Fitting a minibinder to a bacterial SCP domain

The site on this SCP domain-containing protein, from an uncultured bacterium, poses a mixed chemical problem. It combines an exposed strand edge, aromatic rings, small polar side chains and lysines, so a binder must cover oily surface while replacing the hydrogen bonds that polar groups lose to water.

Target sequence: MKLKSFLFLFAISLLFFSRTSASYDISVIQQNWLGWTNEVRENAWVKNLIVNENLNSTALSWSEYSKTKWHIDHKRPWQKAYYDFKKITNWFSSKWVSFKKVKANTFSESIGWNNYRCTKEDCTQDISKAVYKTFEMYMREKGKKYKPHYNSIMNPLFSQIWVGITLDESKRKYYITVHYWTEVMKK

Starting binder, 92 residues: MYSIEDIEEIIELMIEMLEKNPYLDGQNMIIPVDPDEVKKSKKIKELLDKYDYKLVFIDGGTYAYIVKKGTEVPKEIPKGQSSNIMIFLVEE

This is the structural model for those sequences.
């Protein structure tokens, strides 16, 4: 009884340990995207972008929404046409982010998804490598006529950036949203 | 809704940005008004012609390109694992 009970509890513990999700640190990957972005901007004599973590929720919230839909789209809920910008600006306002009151303001939204793998218990570097492939794909647009992600990374009017990354761990997918802004105010 | 005067100002600012930053050529943008209204503006046509740009709407007006005349544009936005928009906004 005692020895069999110990071996059974030990085996159950091993099964639970083997089912533990991989660990990761999304903030490292967010910092890597900023670093990659600012490296290529500096090399081109374009000012660095600044993350404002107190205003951080818009990119994350959209990557979370993309996960719930298993789909990427720029249209906000109930938005039928892309030129209906009030659906987009109202969505940002609902996240306590508003444009600075200036004659004109500019932002960009880059969205994407890709698969990742985990080869280690700490999966941070594996996810970062997968995210880097997306960054590299955007930068390779430089030699193409259609290069909107490259142009967002390199736009000299932008001063602020937010990176939202959400994992679907069961599918080994990440969803990424990057917001680039000329200027934004916390509401 | 943005007025047509607001859109004319946005187009002028977009042209100014592109003239100062020529590596941004080939931008796909969402125009903040119904494309049919943009196409009717004589002032927008004059601005585009003055600086040798064109607006090309694709996917039923979902996207517009503002590019130098003679630039080839895709017939539709490539679909896949990524997408991007850039938006100019004015104070309402």
């Amino acid at each position: 009884m005692k020895l069999k009970s110990f071996l059974f509890l030990f085996a159950i513990s091993l099964l639970f340990f083997s089912r533990t999700s991989a660990s990761y640190d999304i903030s490292v990957i967010q910092q890597n995207w900023l670093g990659w972005t600012n490296e290529v901007r500096e090399n081109a004599w374009v000012k660095n972008l600044i993350v404002n973590e107190n205003l951080n929720s818009t990119a994350l919230s959209w990557s979370e929404y993309s996960k719930t839909k298993w789909h990427i789209d720029h249209k906000r809920p109930w938005q039928k046409a892309y030129y209906d910008f009030k659906k987009i600006t109202n969505w940002f306002s609902s996240k306590w982010v508003s444009f600075k009151k200036v004659k004109a303001n500019t932002f960009s939204e880059s969205i994407g998804w890709n698969n990742y793998r985990c080869t280690k218990e700490d999966c941070t570097q594996d996810i970062s490598k997968a995210v880097y492939k997306t960054f590299e794909m955007y930068m390779r647009e430089k030699g193409k006529k259609y290069k909107p992600h490259y142009n967002s990374i390199m736009n000299p009017l932008f001063s602020q950036i937010w990176v939202g990354i959400t994992l679907d761990e069961s599918k080994r997918k990440y969803y990424i949203t990057v917001h680039y802004w000329t200027e934004v105010m916390k509401k | 809704m943005y007025s047509i005067e607001d859109i004319e100002e946005i187009i002028e600012l977009m042209i100014e940005m592109l003239e100062k930053n020529p590596y941004l050529d080939g931008q796909n943008m969402i125009i903040p008004v119904d494309p049919d209204e943009v196409k009717k503006s004589k002032k927008i046509k004059e601005l585009l012609d003055k600086y040798d740009y064109k607006l090309v709407f694709i996917d039923g007006g979902t996207y517009a390109y503002i590019v130098k005349k003679g630039t080839e544009v895709p017939k539709e936005i490539p679909k896949g694992q990524s997408s991007n928009i850039m938006i100019f906004l004015v104070e309402e």

Every structure and outcome here comes from computation, with nothing measured in the laboratory. Each variant is compared with the template, the best design so far. Substitutions are always in the binder, and target residues are marked as such.

Problem: What follows from D36K+I87Y, in the second helix and fourth strand?

Solution: Predicted binding is much stronger, and this variant becomes the template. Y87 keeps the isoleucine's backbone pairing with target F107 while trading contact with target F85 for target I88, and binder I85 now meets target Y82. Position 36 has no steady contact with either side chain, so the larger ring in a hydrophobic patch is the likelier cause, though it is not isolated.

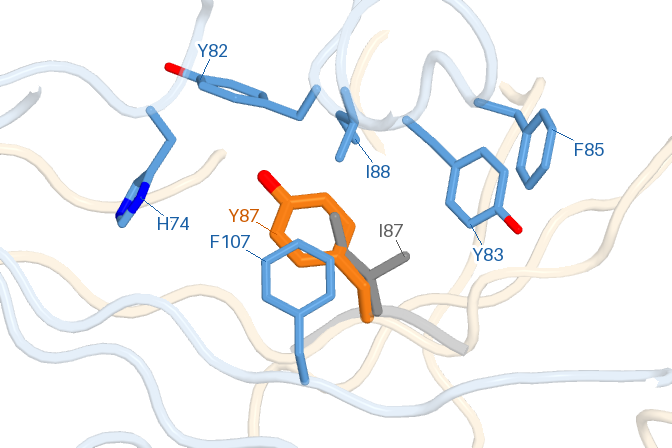
I87Y, with the old side chain gray, the new one orange, and target residues including F85, I88 and F107 blue. Dashes in these pictures mark polar contacts in a single prediction; only those that persist from model to model count as bonds in the text.

Problem: How does S83D+L89N, both in the fourth strand, fare?

Solution: It comes out far behind in the prediction, with no reliable bound arrangement. S83 normally hydrogen-bonds to target H74 and pairs its backbone with target I111, while L89 lies among target Y83, F85, F99 and F107. Either a charge in the first spot or an amide among those rings could be responsible.

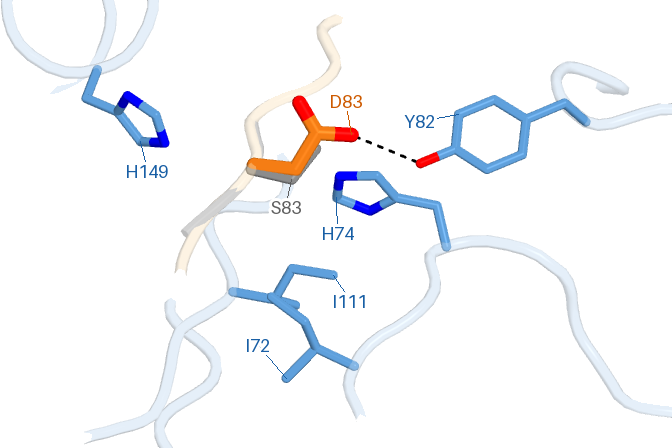
S83D beside target H74, I111 and H149.

Problem: What about S83N+E92D, which alters the same serine and the last residue?

Solution: Predicted affinity falls sharply, and again the binder cannot be placed with confidence. E92 has no steady contact in the template, so suspicion rests on position 83. Both replacements are larger than serine, suggesting little room beside target H74 and I111.

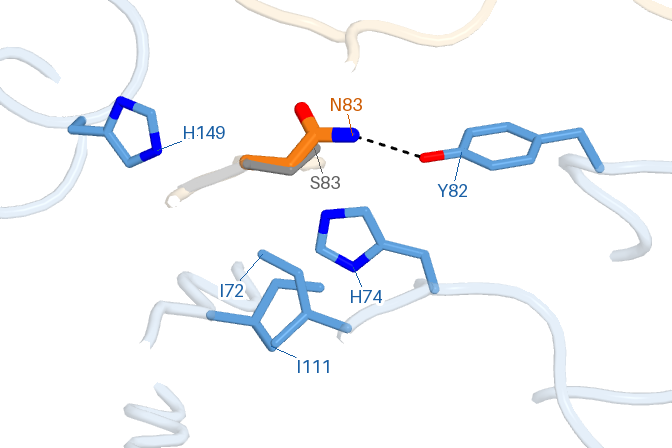
S83N beside target H74, I111 and H149.

Problem: What is the effect of E9M+I31L, in the first helix and a loop?

Solution: Predicted affinity rises greatly, and both substitutions join the template. Position 9 exchanges a salt bridge to target K103 for packing against target K186, while position 31 loses a marginal contact with target Y83. Binder Y2, L13 and M17 gain contacts with target F85, V184 and P156, respectively, as some others disappear. Added nonpolar packing may explain the gain, but neither substitution can be credited alone.

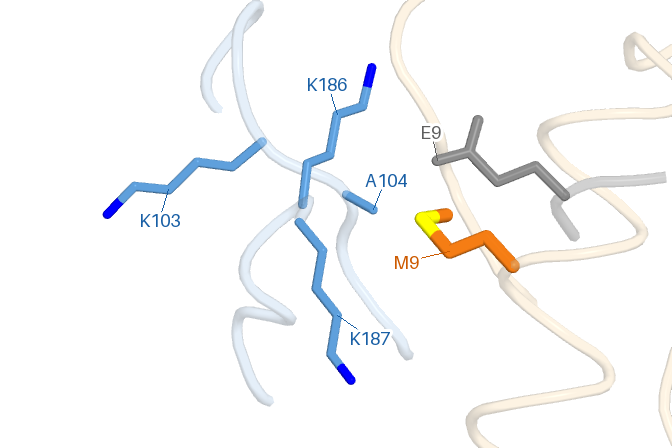
E9M near target K103, A104 and K186.

Problem: How does Y63H+E72Q, in the third strand and a loop, compare?

Solution: It is a poorer predicted binder. Q72 still hydrogen-bonds to target K145 but lacks glutamate's salt bridge, and H63 loses the tyrosine's faint touch on target Y146. The missing charge pair is one plausible cost.

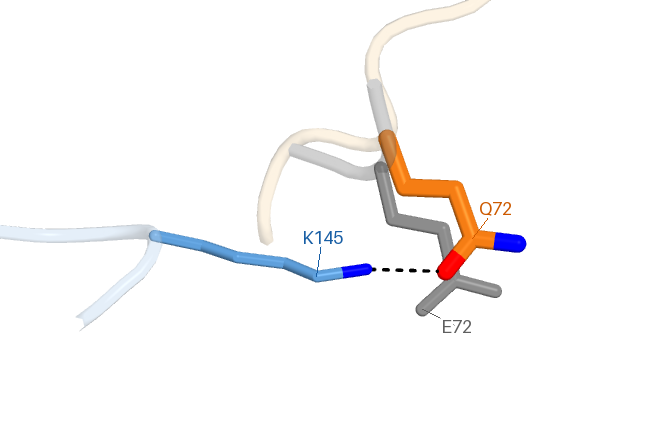
E72Q beside target K145.

Problem: What happens with N21D+Y87F, in a loop and the fourth strand?

Solution: Predicted binding is much weaker. D21 still rests on target P156, and F87 keeps the tyrosine's contacts while adding target I88, so local contacts do not explain the drop. The new charge or the missing hydroxyl might matter.

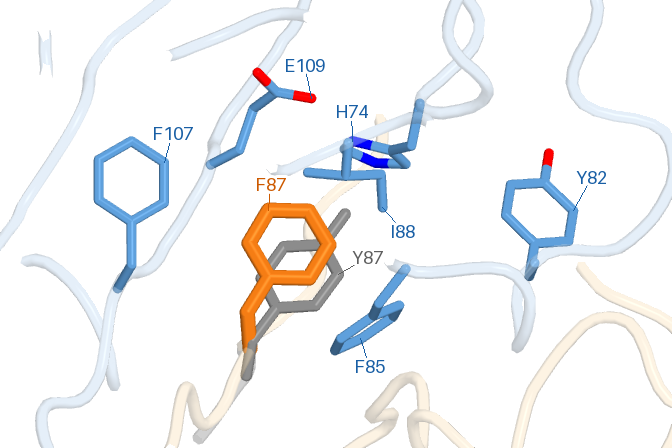
Y87F among target F85, I88 and F107.

Problem: Where does N84H+Y87F, both in the fourth strand, land?

Solution: It comes out far behind in the prediction. N84 hydrogen-bonds to target S108, S110 and S152, whereas histidine retains only target S152 among these serines. The compact amide probably fits this polar pocket better, although Y87F may share the blame.

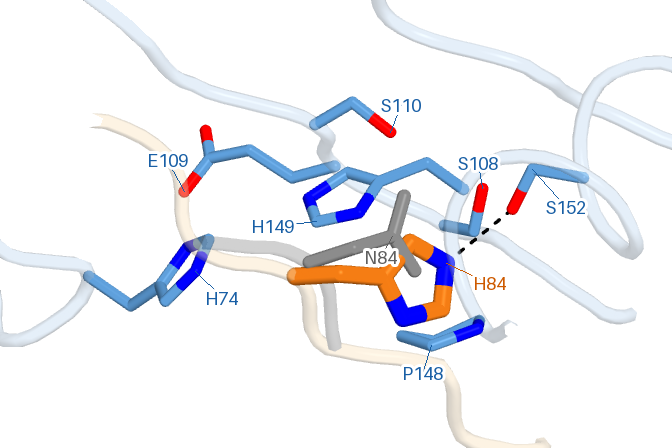
N84H near target S108, S110 and S152.

Problem: What results when Y63L+Y87L replaces two strand tyrosines with leucine?

Solution: Predicted affinity decreases. L87 still lies against target F85 and F107 but loses a backbone hydrogen bond to target T106, and L63 no longer brushes target Y146. Hydrophobicity alone may not replace these tyrosines, though their separate effects are unknown.

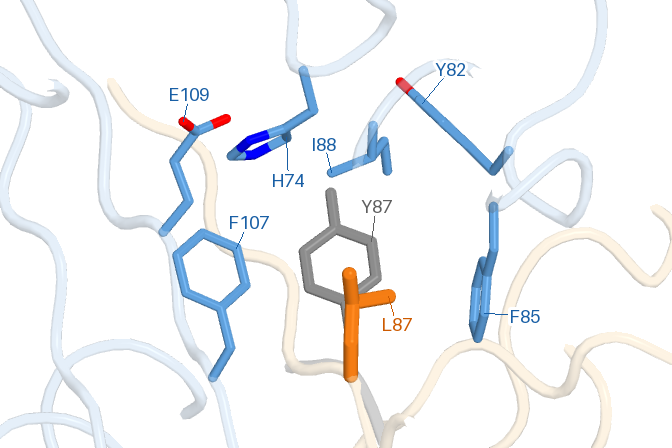
Y87L among target F85, I88 and F107.

Problem: What does the single loop substitution Y23F do?

Solution: Predicted binding is weaker. The ring still contacts target V46 and M154, but the hydrogen bond to the backbone of target M154 is gone. Since only a hydroxyl is removed, that bond is the likely difference.

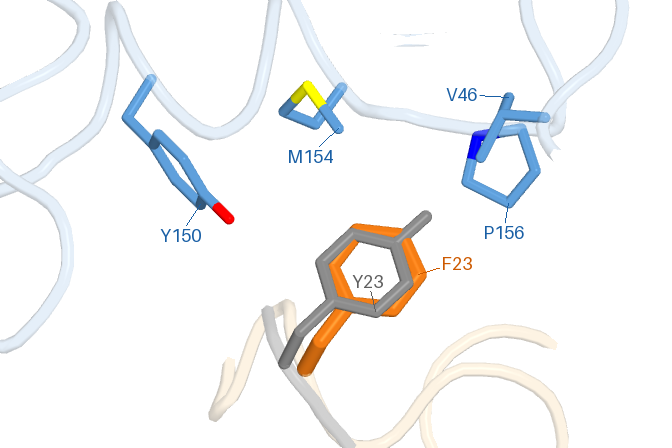
Y23F beside target V46 and M154.

Problem: How does the design respond to P32E, in the loop after the first strand?

Solution: Predicted affinity falls steeply. Proline sits against target Y83 and F85, whereas glutamate reaches only target A81. A rigid, nonpolar ring probably suits that aromatic surface better than a flexible, charged chain, and may also hold the loop's shape.

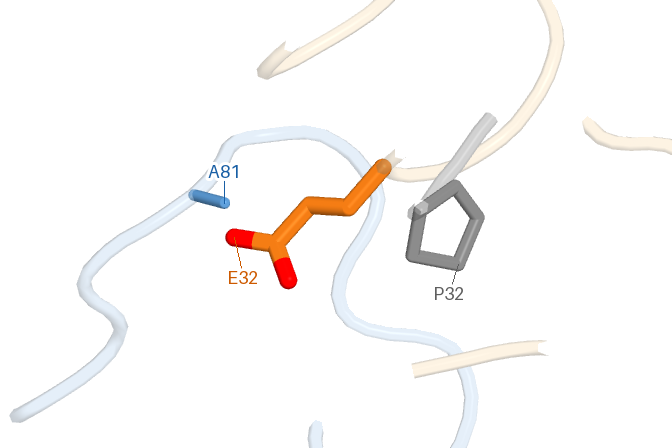
P32E near target A81, with the old binder laid onto the new pose.

Problem: What comes of N84K+F88Y in the fourth strand?

Solution: This is a much poorer predicted binder. K84 loses the asparagine's hydrogen bonds and only grazes target H74, S108 and E109, while the ring at 88 moves from target T106 to target F99. The effects are not separated, but the result again suggests that the serine pocket prefers asparagine.

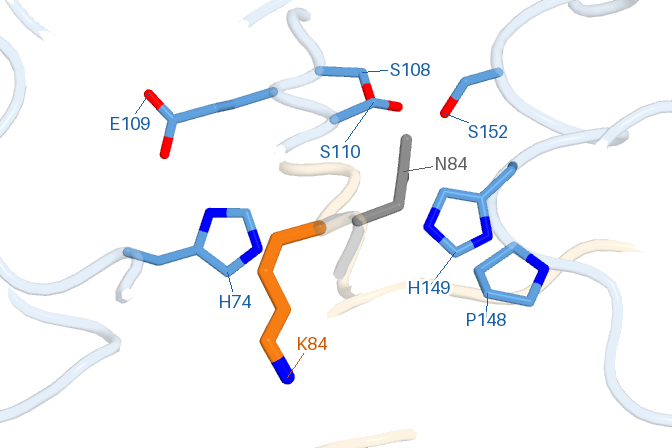
N84K near target H74, S108, S110 and S152.

Problem: What does Y87D do on its own?

Solution: Predicted affinity decreases greatly. Aspartate preserves the backbone hydrogen bonds to target T106 and F107 but loses contact with target F85. Strand pairing thus appears insufficient, and a short, charged side chain is probably costly beside these rings.

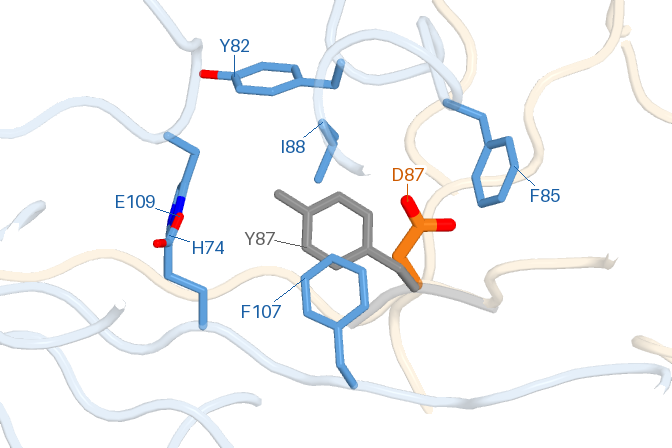
Y87D near target F85, F107 and E109.

Problem: How does the pair of loop substitutions L24P+E72K perform?

Solution: Predicted binding is far weaker. L24 packs against target N151 and M154 and makes a backbone hydrogen bond to target K147, none of which proline keeps. K72 replaces the salt bridge to target K145 with a glancing approach between like charges. Both changes plausibly hurt.

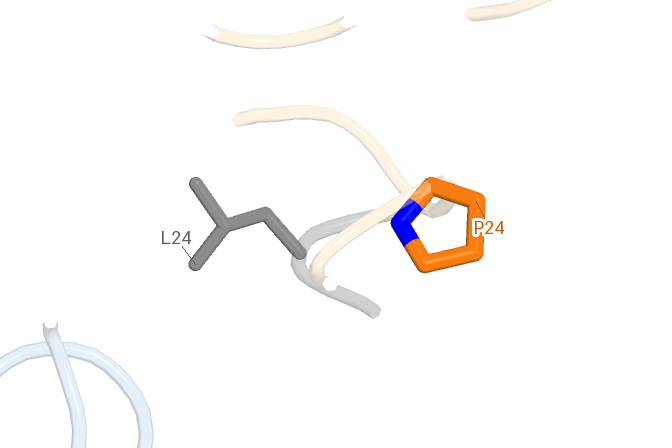
L24P, with the old binder laid onto the new pose and no target residue near enough to draw.

Problem: What is the outcome of I85Y in the fourth strand?

Solution: Predicted affinity increases, and Y85 enters the template. Like isoleucine, it contacts target H74 and Y82 and makes backbone hydrogen bonds to target S108 and E109. Its partners are unchanged and some contacts elsewhere vanish, so the cause is uncertain. A broad ring may cover the target's two rings more fully.

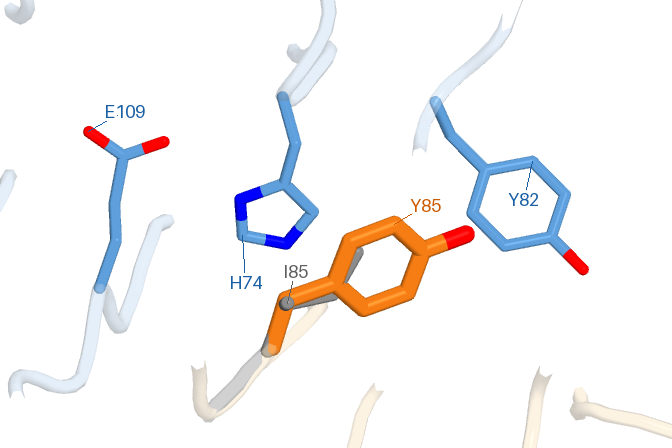
I85Y beside target H74, Y82 and E109.

Problem: How does S82I+Y87W, enlarging two fourth-strand residues, compare?

Solution: It comes out behind in the prediction. I82 adds contacts with target M137 and H149 but gives up serine's hydrogen bond to target Y138, while W87 additionally reaches target I88 and E109. The lost bond, or crowding at either position, may outweigh the extra packing.

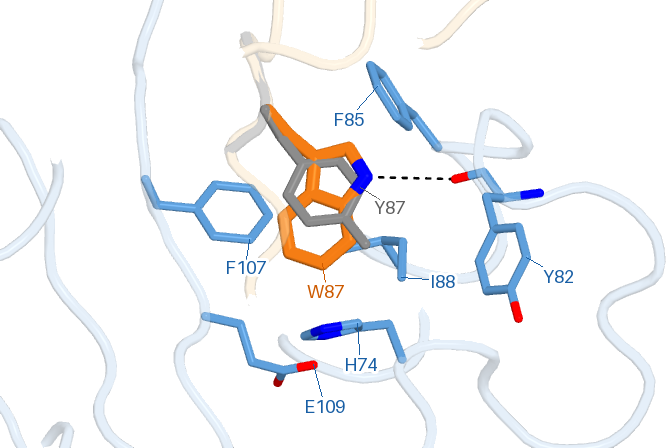
Y87W among target F85, I88, F107 and E109.

Problem: What follows from Q27M+F88W, in the first and fourth strands?

Solution: Predicted binding is essentially unchanged, so the template stays. M27 trades a hydrogen bond to target N155 for packing against target N151 and N155, and W88 adds target L157 to its contact with target T106. Binder L24 loses its packing, so gains and losses may cancel.

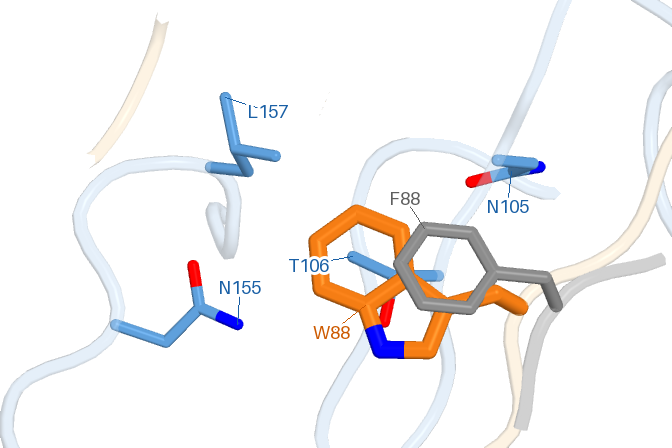
F88W near target T106 and L157.

Problem: What happens with Y2W+L24A, both in loops?

Solution: Predicted affinity falls a long way. W2 keeps the contact with target F85, but A24 loses target M154 and scarcely reaches target N151. Neighbouring binder Y23 also loses its hydrogen bond to target M154. Leucine may brace this loop, although a cost from tryptophan cannot be excluded.

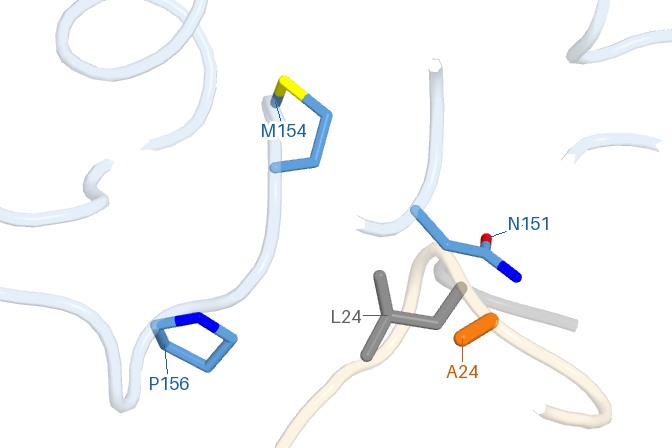
L24A near target N151, M154 and P156.

The best design overall carries E9M+I31L+D36K+I85Y+I87Y. It is a far better predicted binder than the start, with a confidently modelled interface.

Final sequence: MYSIEDIEMIIELMIEMLEKNPYLDGQNMILPVDPKEVKKSKKIKELLDKYDYKLVFIDGGTYAYIVKKGTEVPKEIPKGQSSNYMYFLVEE

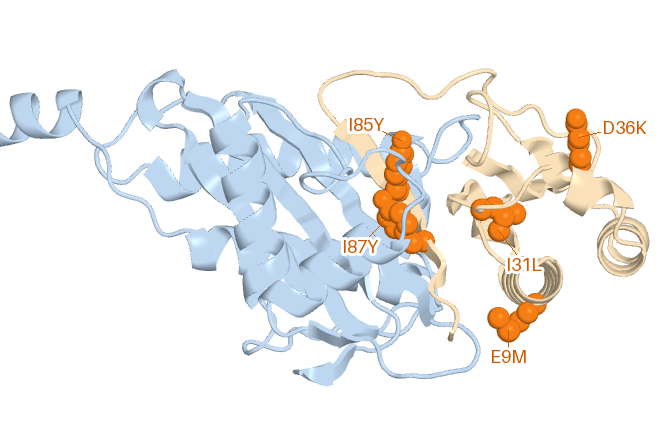
The final complex, with the target pale blue, the binder pale orange, and side chains that differ from the start as orange spheres.

The predictions favor a binder whose residues 81 to 89 pair, backbone to backbone, with the target strand from N105 to W113. One end of this stretch appears to need small polar side chains: S82 for target Y138, S83 for target H74, and N84 for the target's serine pocket. The other favors rings and nonpolar bulk: Y85 against target H74 and Y82, with Y87 and L89 against target F85 and F107. Around the strand, the favored design has P32 on target Y83 and F85, Y23 and L24 at target M154, E72 opposite target K145, and M9 on target K103 and A104.

Single substitutions support the choices at 23, 32, 85 and 87, while the rest are inferred from pairs. The predictions argue against acidic residues on the aromatic patch, larger side chains at 83 and 84, a polar residue at 89, and changes that remove the Y23 hydroxyl, the L24 packing or the E72 charge.